# Side-chain chemistry at a minibinder interface with Ureaplasma HPr

The site on the phosphocarrier protein HPr of Ureaplasma posed a problem of mixed chemistry. Its helices exposed leucine, isoleucine and methionine side chains beside polar and charged groups, so a binder had to cover a hydrophobic patch without leaving its polar neighbours buried and unpaired.

Target sequence: MISKEFTIVAELSAFIKAITYFVNAASDFSSSITIKANGRQADAKSIINIMALGIKQGTKIELSAVGNDANKAINKLEEILIEQKLI

Starting minibinder of 90 residues: SEADAREERLARRIVKEELGTEDPDIIEQGRLFLRLHRREVNGEEDEEAAEADARRLMELIRGLEEKHPGDRDKMSRALARAVKEMVAAQ

Computed backbone of the complex, before any changes:
């Protein structure tokens, strides 16, 4: 299992605008990918489940992956968080 | 507006096809999601309006489990499909 923590700096609208891009990227990996936030967790490949976490500006998230491509998945998703200015 | 009407029609169709419902709260979730993405694609800079749309969308999503238990996966597919079709139509 590979995991990393991030703090979301973006406003809610910026997060939602980026979520489809994030989920599409996560879906390209065979690994099981989980986001934890606010004492809950969600499948990173599911738009609704991610939105249900209640992520907002200042929320700490933990991104975890298990599988053959887990390290690549976490690295790519971190890249997207940075590119979309969510962190 | 004309863009708002197109988003509503697309959301209504896809929600019906994917979830089998015409629940206006579920259709509105799709419409708001599409509007947020249209704002991004078109480079619209009204941050206050975008934040209001996002806040309303999150309220509706919190209600999804109560009204339509077990439908999260279907709604996630519906939203992904809706954005893909909106982009392809441009």
């Amino acid at each position: 299992m590979i995991s990393k923590e991030f703090t979301i700096v973006a406003e809610l609208s910026a997060f939602i605008k980026a979520i489809t891009y994030f989920v599409n990227a996560a879906s390209d990996f065979s690994s099981s990918i989980t986001i934890k936030a606010n004492g809950r967790q969600a499948d990173a490949k599911s738009i609704i489940n991610i939105m249900a976490l209640g992520i907002k500006q200042g929320t700490k998230i933990e991104l975890s992956a298990v599988g053959n491509d887990a390290n690549k998945a976490i690295n790519k998703l971190e890249e997207i968080l940075i590119e979309q200015k969510l962190i | 507006s004309e863009a708002d009407a197109r988003e509503e029609r697309l959301a209504r169709r896809i929600v019906k096809e994917e979830l089998g419902t015409e629940d206006p709260d579920i259709i509105e979730q799709g419409r708001l999601f599409l509007r947020l993405h249209r704002r991004e694609v078109n480079g619209e800079e009204d941050e206050e309006a975008a934040e209001a749309d996002a806040r309303r969308l999150m309220e509706l999503i919190r209600g999804l489990e109560e009204k339509h238990p077990g439908d999260r996966d279907k709604m996630s597919r519906a939203l992904a499909r809706a954005v893909k079709e909106m982009v392809a139509a441009q």

All structures and binding effects described here were computed, not measured. At the start, the binder met HPr with its second, third and fourth helices. Each design was made from, and compared with, the best one so far, called the template.

## Leu57→Tyr

When Leu57→Tyr was introduced, the predicted verdict for binding was impairment, and the template stood. Leu57, on binder helix 3, had rested against target Ile16. The tyrosine design could not be placed reliably, so it remained an inference that a larger ring with a polar tip suited this hydrophobic spot poorly.

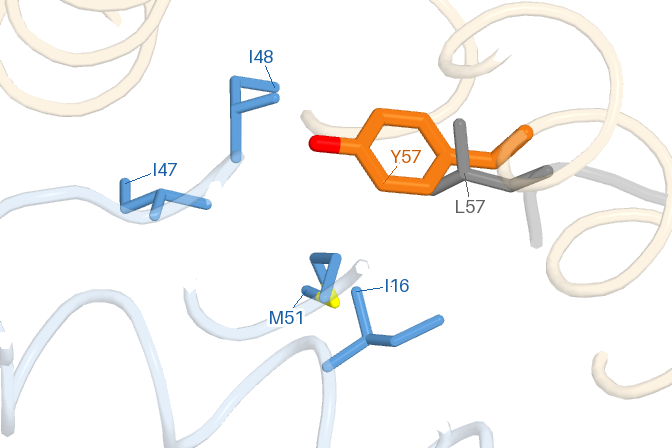
Leu57→Tyr near target Ile16, Ile47, Ile48 and Met51, with the old side chain in gray, the new in orange and target residues in blue. Each close-up shows one of several predicted models, with close polar atoms joined by dashes; a bond that most other predictions lack is treated as absent in the text.

## Phe33→Pro + Glu40→Asp + Arg72→Leu

The binder bearing Phe33→Pro + Glu40→Asp + Arg72→Leu was predicted to bind far worse than the template and was set aside. Phe33 had covered target Ile16, Ile19, Ile47 and Met51, while binder Glu40 touched target Lys17 and binder Arg72 hydrogen-bonded to target Asn49. No dependable pose emerged. Proline plausibly stripped that cover and distorted helix 2, although its share was not isolated.

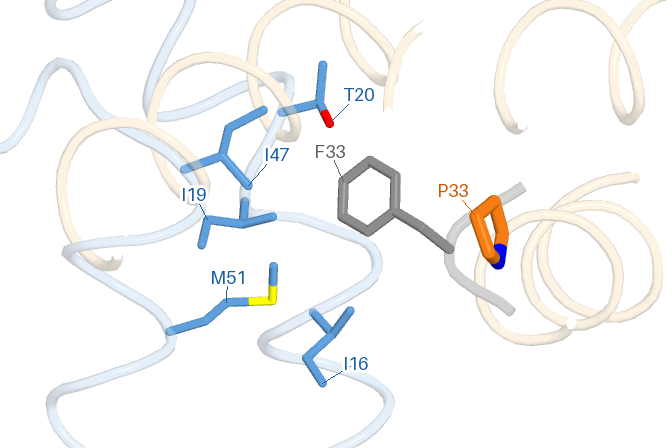
Phe33→Pro, laid onto the earlier design's pose, with target Ile16, Ile19, Thr20, Ile47 and Met51.

## Ala50→Asp

As a result of Ala50→Asp, predicted affinity was gained, and this design became the template. The helix 3 alanine had only grazed target Ser13 and Lys17, whereas aspartate formed a salt bridge with that lysine. The charge pair apparently outweighed a lost contact between binder Leu36 and target Ile16.

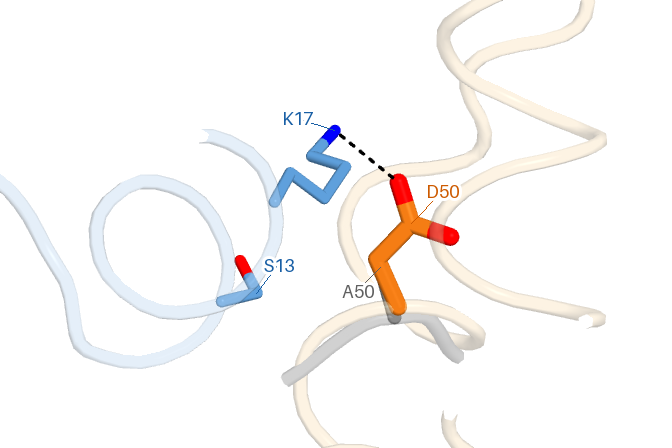
Ala50→Asp beside target Ser13 and Lys17.

## Ser76→Met

For Ser76→Met, the direction of predicted binding was downward, so serine was kept. From helix 4 it had hydrogen-bonded to target Ser46 and the backbone of target Ile47 and Ile48. Methionine lay against both isoleucines without those bonds, and binder Phe33 lost much of its packing. A small polar group seemed to fit here better than hydrophobic bulk.

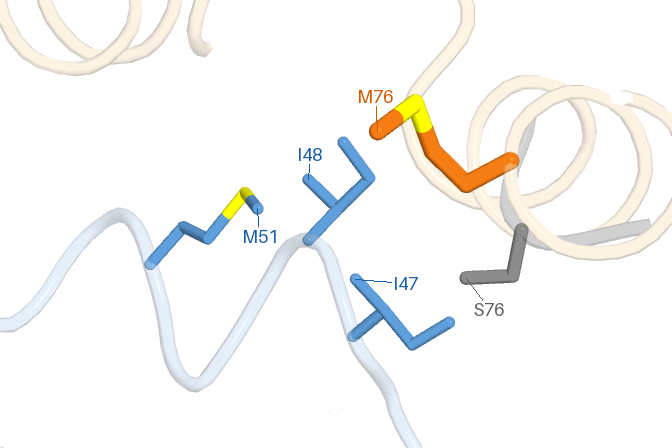
Ser76→Met, with the old binder laid onto the new pose, near target Ile47, Ile48 and Met51.

## Glu47→Thr + Asp50→Ser + Ala80→Ser

The Glu47→Thr + Asp50→Ser + Ala80→Ser design looked like a large step backward in predicted binding and was dropped. Threonine removed a negative charge near target Glu11, and binder residue 80 still only skimmed target Ile47. Binder Ser50, however, gave up the salt bridge to target Lys17, the likeliest cause given the earlier gain from aspartate alone.

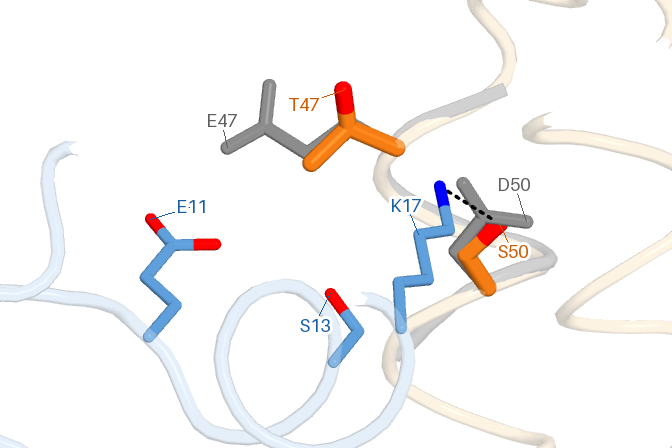
Asp50→Ser and Glu47→Thr with target Glu11, Ser13 and Lys17.

## His37→Trp

In the calculations, His37→Trp appeared to compromise binding severely, and it was not kept. The helix 2 histidine had hydrogen-bonded to target Thr20. Tryptophan did too, and also lay against target Lys17, Thr20 and Tyr21. Although further contacts formed elsewhere, binder Phe33, Leu36 and Leu79 lost their hold on target Ile19, Lys17 and Ile47, respectively, suggesting that the bulky ring unseated its neighbours.

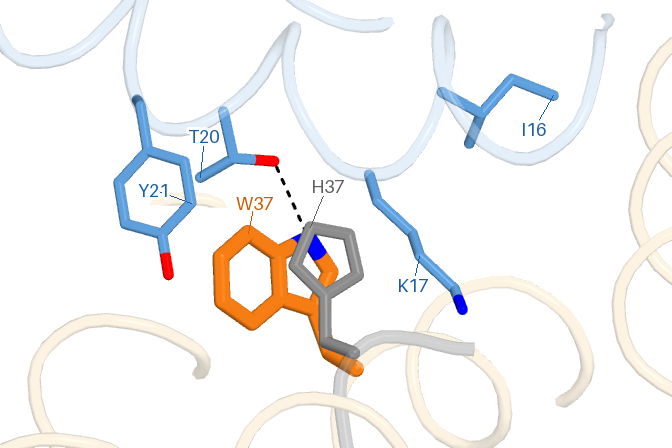
His37→Trp among target Ile16, Lys17, Thr20 and Tyr21.

## Glu51→Tyr + Leu64→Ile + Asp73→Ile

With Glu51→Tyr + Leu64→Ile + Asp73→Ile, the computed verdict was severe impairment, leaving the template unchanged. Glu51 had hydrogen-bonded to the side chain and backbone of target Ser13, binder Leu64 had touched target Ile48, and binder Asp73 had made only marginal contact. Losing the carboxylate's hydrogen bonds was a plausible cause, but no trustworthy pose was available to support that reading.

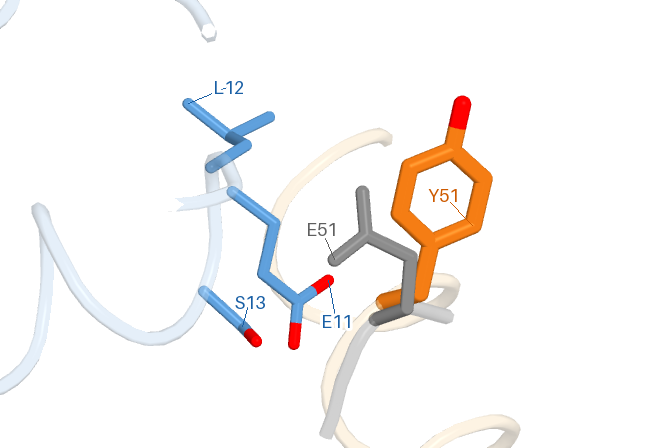
Glu51→Tyr beside target Glu11, Leu12 and Ser13.

## Ala80→Arg

The binder bearing Ala80→Arg was predicted to hold HPr better than the template, which it replaced. Alanine on helix 4 had scarcely reached target Ile47. Arginine stretched along target Val23, Asn24 and Ile47 and hydrogen-bonded to target Asn24 and Ser27, so its aliphatic stem and polar head seemed to suit the border of the patch. Binder Glu45 also gained a salt bridge to target Lys17.

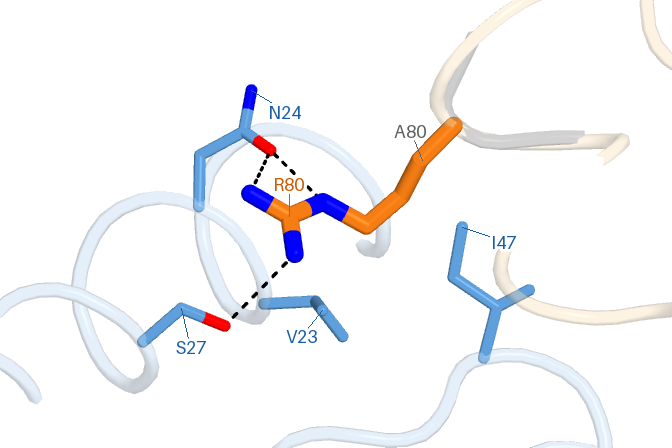
Ala80→Arg with target Val23, Asn24, Ser27 and Ile47.

## Glu47→Gly + Ala54→Tyr

Through Glu47→Gly + Ala54→Tyr, modelled affinity was lost, and neither edit was retained. Glycine removed the like charge near target Glu11 but made no lasting contact. Binder Ala54 had sat against target Leu12 and Ser13, whereas tyrosine met target Leu12, Ile16 and Met51, and binder His37 lost its hydrogen bonds. Either crowding by the ring or loosening of helix 3 by glycine could have been responsible.

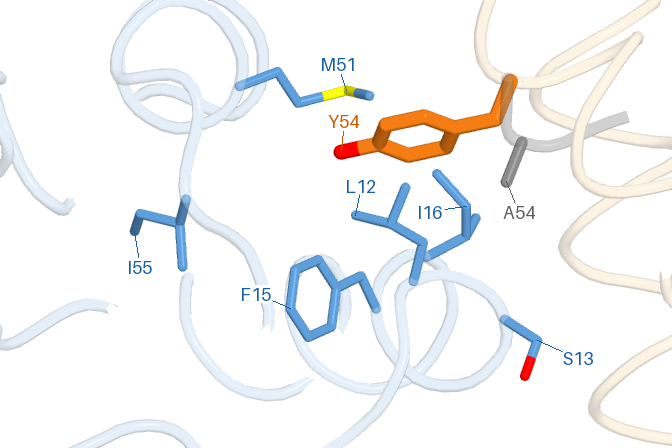
Ala54→Tyr among target Leu12, Ser13, Phe15, Ile16, Met51 and Ile55.

## Glu47→Arg + Glu65→Val

With Glu47→Arg + Glu65→Val, predicted binding moved upward, and both helix 3 edits entered the template. Arginine turned a like-charge approach to target Glu11 into a salt bridge. Valine only brushed target Ile48 and Ala52, much as glutamate had brushed the latter. Charge reversal offered the clearer explanation, though neither edit was tested alone.

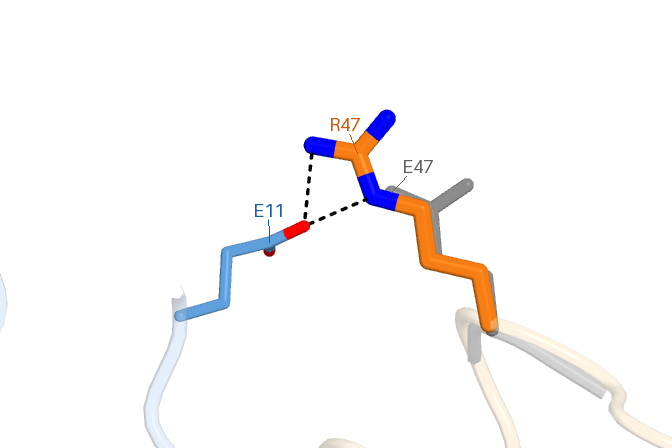
Glu47→Arg beside target Glu11.

## His37→Gln + Ile61→Val + Arg72→Met

The His37→Gln + Ile61→Val + Arg72→Met design looked like an improvement in predicted binding and became the template. Binder residue 37 exchanged hydrogen bonds with target Thr20 and the Lys17 backbone for one with the backbone of target Ile16. Valine kept contact with target Met51 and added target Ala52. Methionine stayed on target Ile48 without arginine's bond to target Asn49. A better hydrophobic fit was possible, but the credit could not be divided.

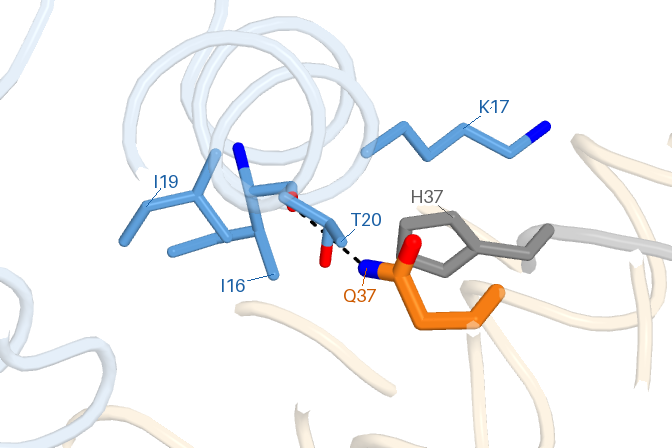
His37→Gln near target Ile16, Lys17, Ile19 and Thr20.

## Glu40→Asp + Arg62→Met + Val65→Arg

As modelled, Glu40→Asp + Arg62→Met + Val65→Arg appeared to weaken binding, and the template stood. The shorter aspartate still touched target Lys17 but lost glutamate's packing and hydrogen bond with target Tyr21. Methionine removed a positive charge near target Arg40, yet binder Arg65 brought another there, while bonding to the backbone of target Ala52. Lost reach and persistent repulsion may both have mattered.

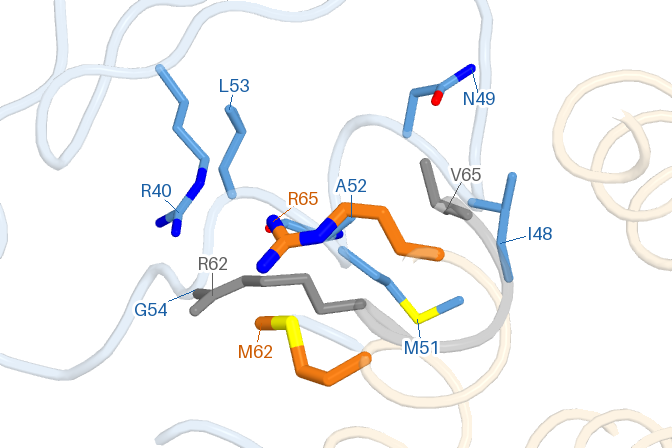
Arg62→Met and Val65→Arg with target residues including Arg40, Ile48, Met51 and Ala52.

## Arg55→Lys + Val61→Ala + Ser76→Ala

Once Arg55→Lys + Val61→Ala + Ser76→Ala was introduced, the predicted verdict was a large impairment, and the design was discarded. Binder residue 55 remained at the fringe of target Leu12, and binder residue 61 still met target Met51 and Ala52. Binder Ala76 lacked the hydroxyl that had bonded to target Ser46 and the Ile48 backbone. That loss echoed Ser76→Met, although thinner packing at position 61 could have contributed.

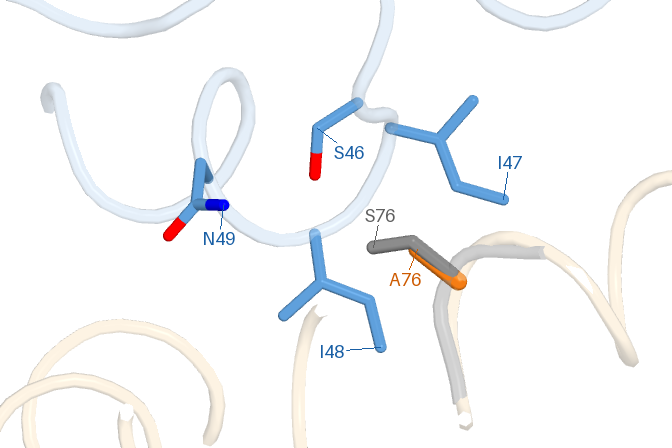
Ser76→Ala beside target Ser46, Ile47, Ile48 and Asn49.

## Gln37→Ala

The binder bearing Gln37→Ala was expected to bind about as well as the template, which was retained. Alanine gave up the hydrogen bond to the backbone of target Ile16 and made no stable contact in its place. That bond therefore seemed worth little, perhaps because it only replaced bonds to water.

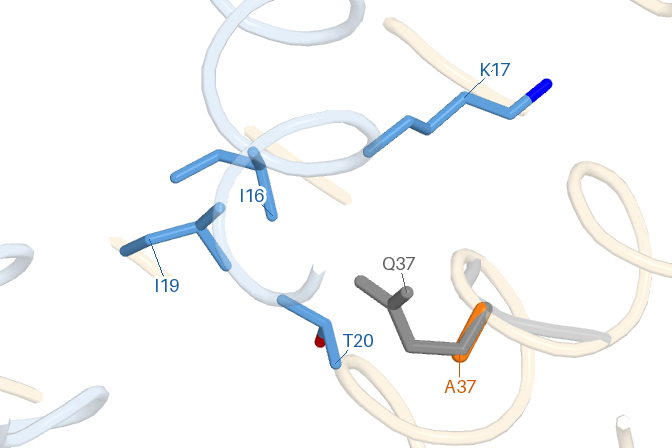
Gln37→Ala near target Ile16, Lys17, Ile19 and Thr20.

## Arg39→His

As a result of Arg39→His, computed affinity was neither clearly gained nor lost, and arginine stayed. Both side chains at this helix 2 position made only glancing contact with target Lys17. Some packing shifted elsewhere, but the position appeared too peripheral for the exchange to matter.

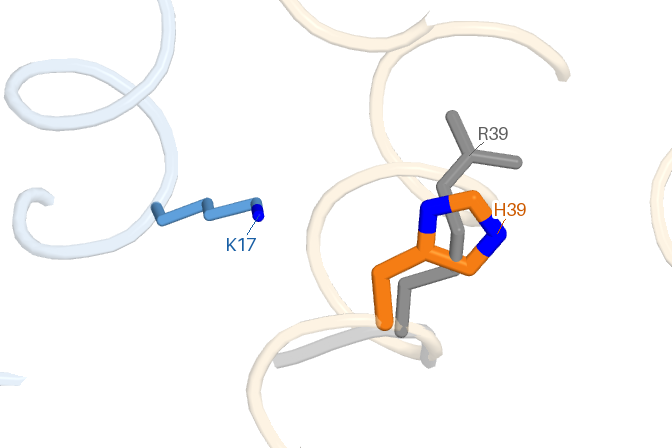
Arg39→His beside target Lys17.

## Gln37→Ala + Leu57→Phe

For Gln37→Ala + Leu57→Phe, the predicted direction was steeply downward, and the pair was rejected. Alanine again lost its predecessor's backbone bond, but had been neutral alone, which implicated phenylalanine. Leucine had touched target Met51, whereas the ring also reached target Ile16 and Ile48. Meanwhile binder Phe33 lost target Met51, and binder Met75 lost target Ile48. Crowding would account for both this result and that of Leu57→Tyr.

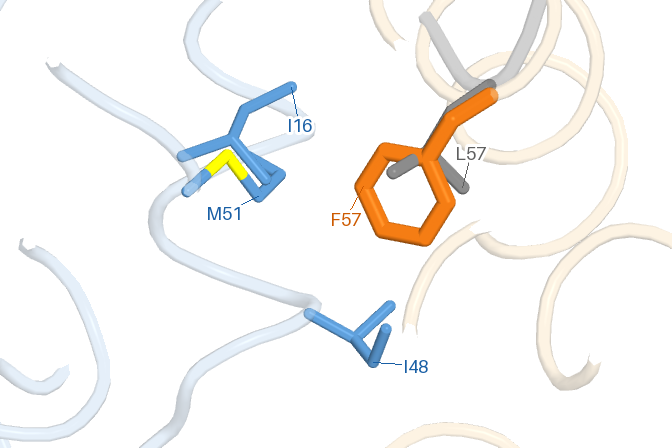
Leu57→Phe among target Ile16, Ile48 and Met51.

## Glu40→Ile

The Glu40→Ile design looked like a major setback for predicted binding, so glutamate remained. Isoleucine kept contact with target Lys17 but lost both packing and hydrogen bonding with target Tyr21. A salt bridge from binder Glu45 to that lysine did not compensate. Together with the aspartate designs, this suggested that the position needed both length and a polar tip.

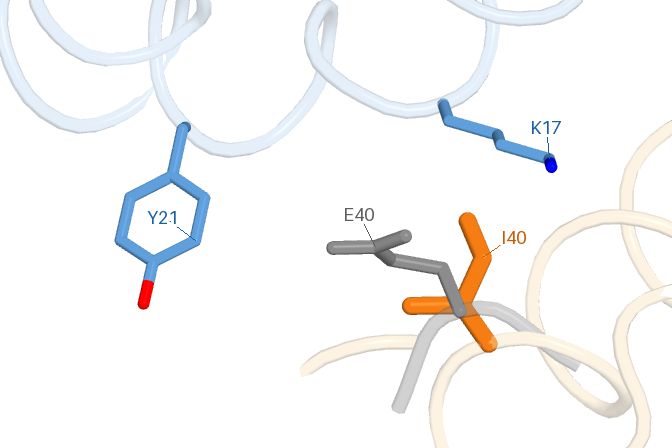
Glu40→Ile with target Lys17 and Tyr21.

## Gln29→Lys + Met58→Asp

In the prediction, Gln29→Lys + Met58→Asp appeared to compromise binding greatly, and the template stood. Lysine on helix 2 lost glutamine's contact with target Ile48. Binder Met58 had spanned target Leu12, Met51 and Gly54, of which aspartate kept only the leucine, while forming a salt bridge with target Lys56. A charge on this hydrophobic surface probably cost more than the bridge returned, though the edits were not separated.

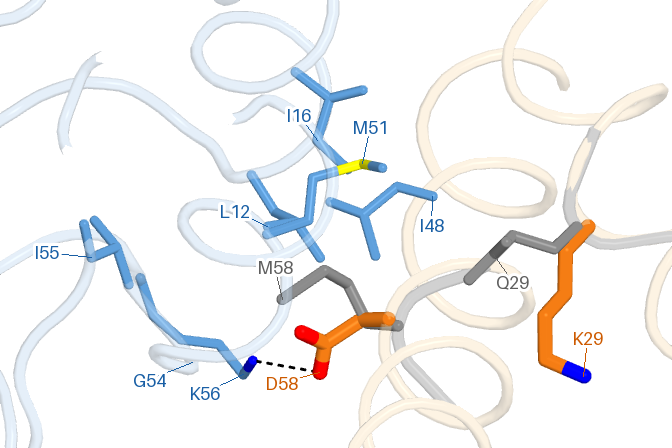
Met58→Asp and Gln29→Lys with target residues including Leu12, Ile48, Met51, Gly54 and Lys56.

## The best design and what the predictions favored

The best design carried His37→Gln + Glu47→Arg + Ala50→Asp + Ile61→Val + Glu65→Val + Arg72→Met + Ala80→Arg. It ranked far above the start in predicted binding, and its interface was modelled with confidence.

Final sequence: SEADAREERLARRIVKEELGTEDPDIIEQGRLFLRLQRREVNGEEDREADEADARRLMELVRGLVEKHPGDMDKMSRALRRAVKEMVAAQ

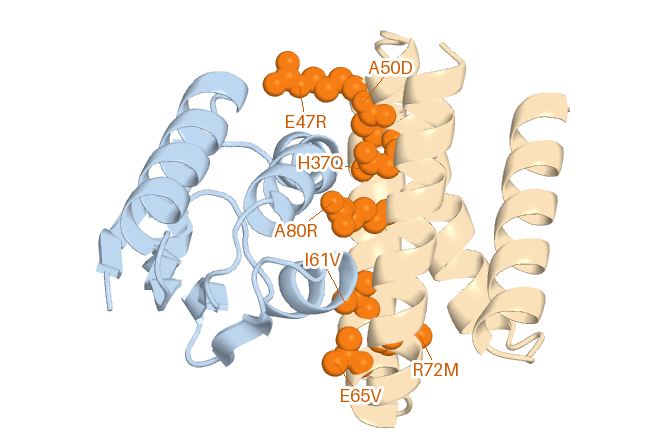
The final complex, with HPr in pale blue, the binder in pale orange and side chains that differ from the start as orange spheres.

The predictions favored a hydrophobic centre of measured size. Binder Phe33, Leu57, Met58 and Val61 together covered target Leu12, Ile16, Ile19, Ile47, Met51 and Ala52, while binder Met72, Met75 and Leu79 gathered around target Ile48. Designs with larger aromatic residues at binder positions 37, 54 or 57 all fared worse, even where new contacts appeared.

Around that centre, they favored polar groups of suitable charge and reach. Single edits supported aspartate at binder position 50 for target Lys17, arginine at 80 for target Asn24, serine at 76 for target Ser46 and the adjoining backbone, and glutamate at 40 for target Tyr21. Only combined edits supported arginine at 47 opposite target Glu11 and glutamate at 51 opposite target Ser13. Alanine at binder position 37 and histidine at 39 were tolerated.

The predictions argued against crowding the centre or removing those polar partners and, less certainly, against proline within helix 2 or a charge in place of binder Met58.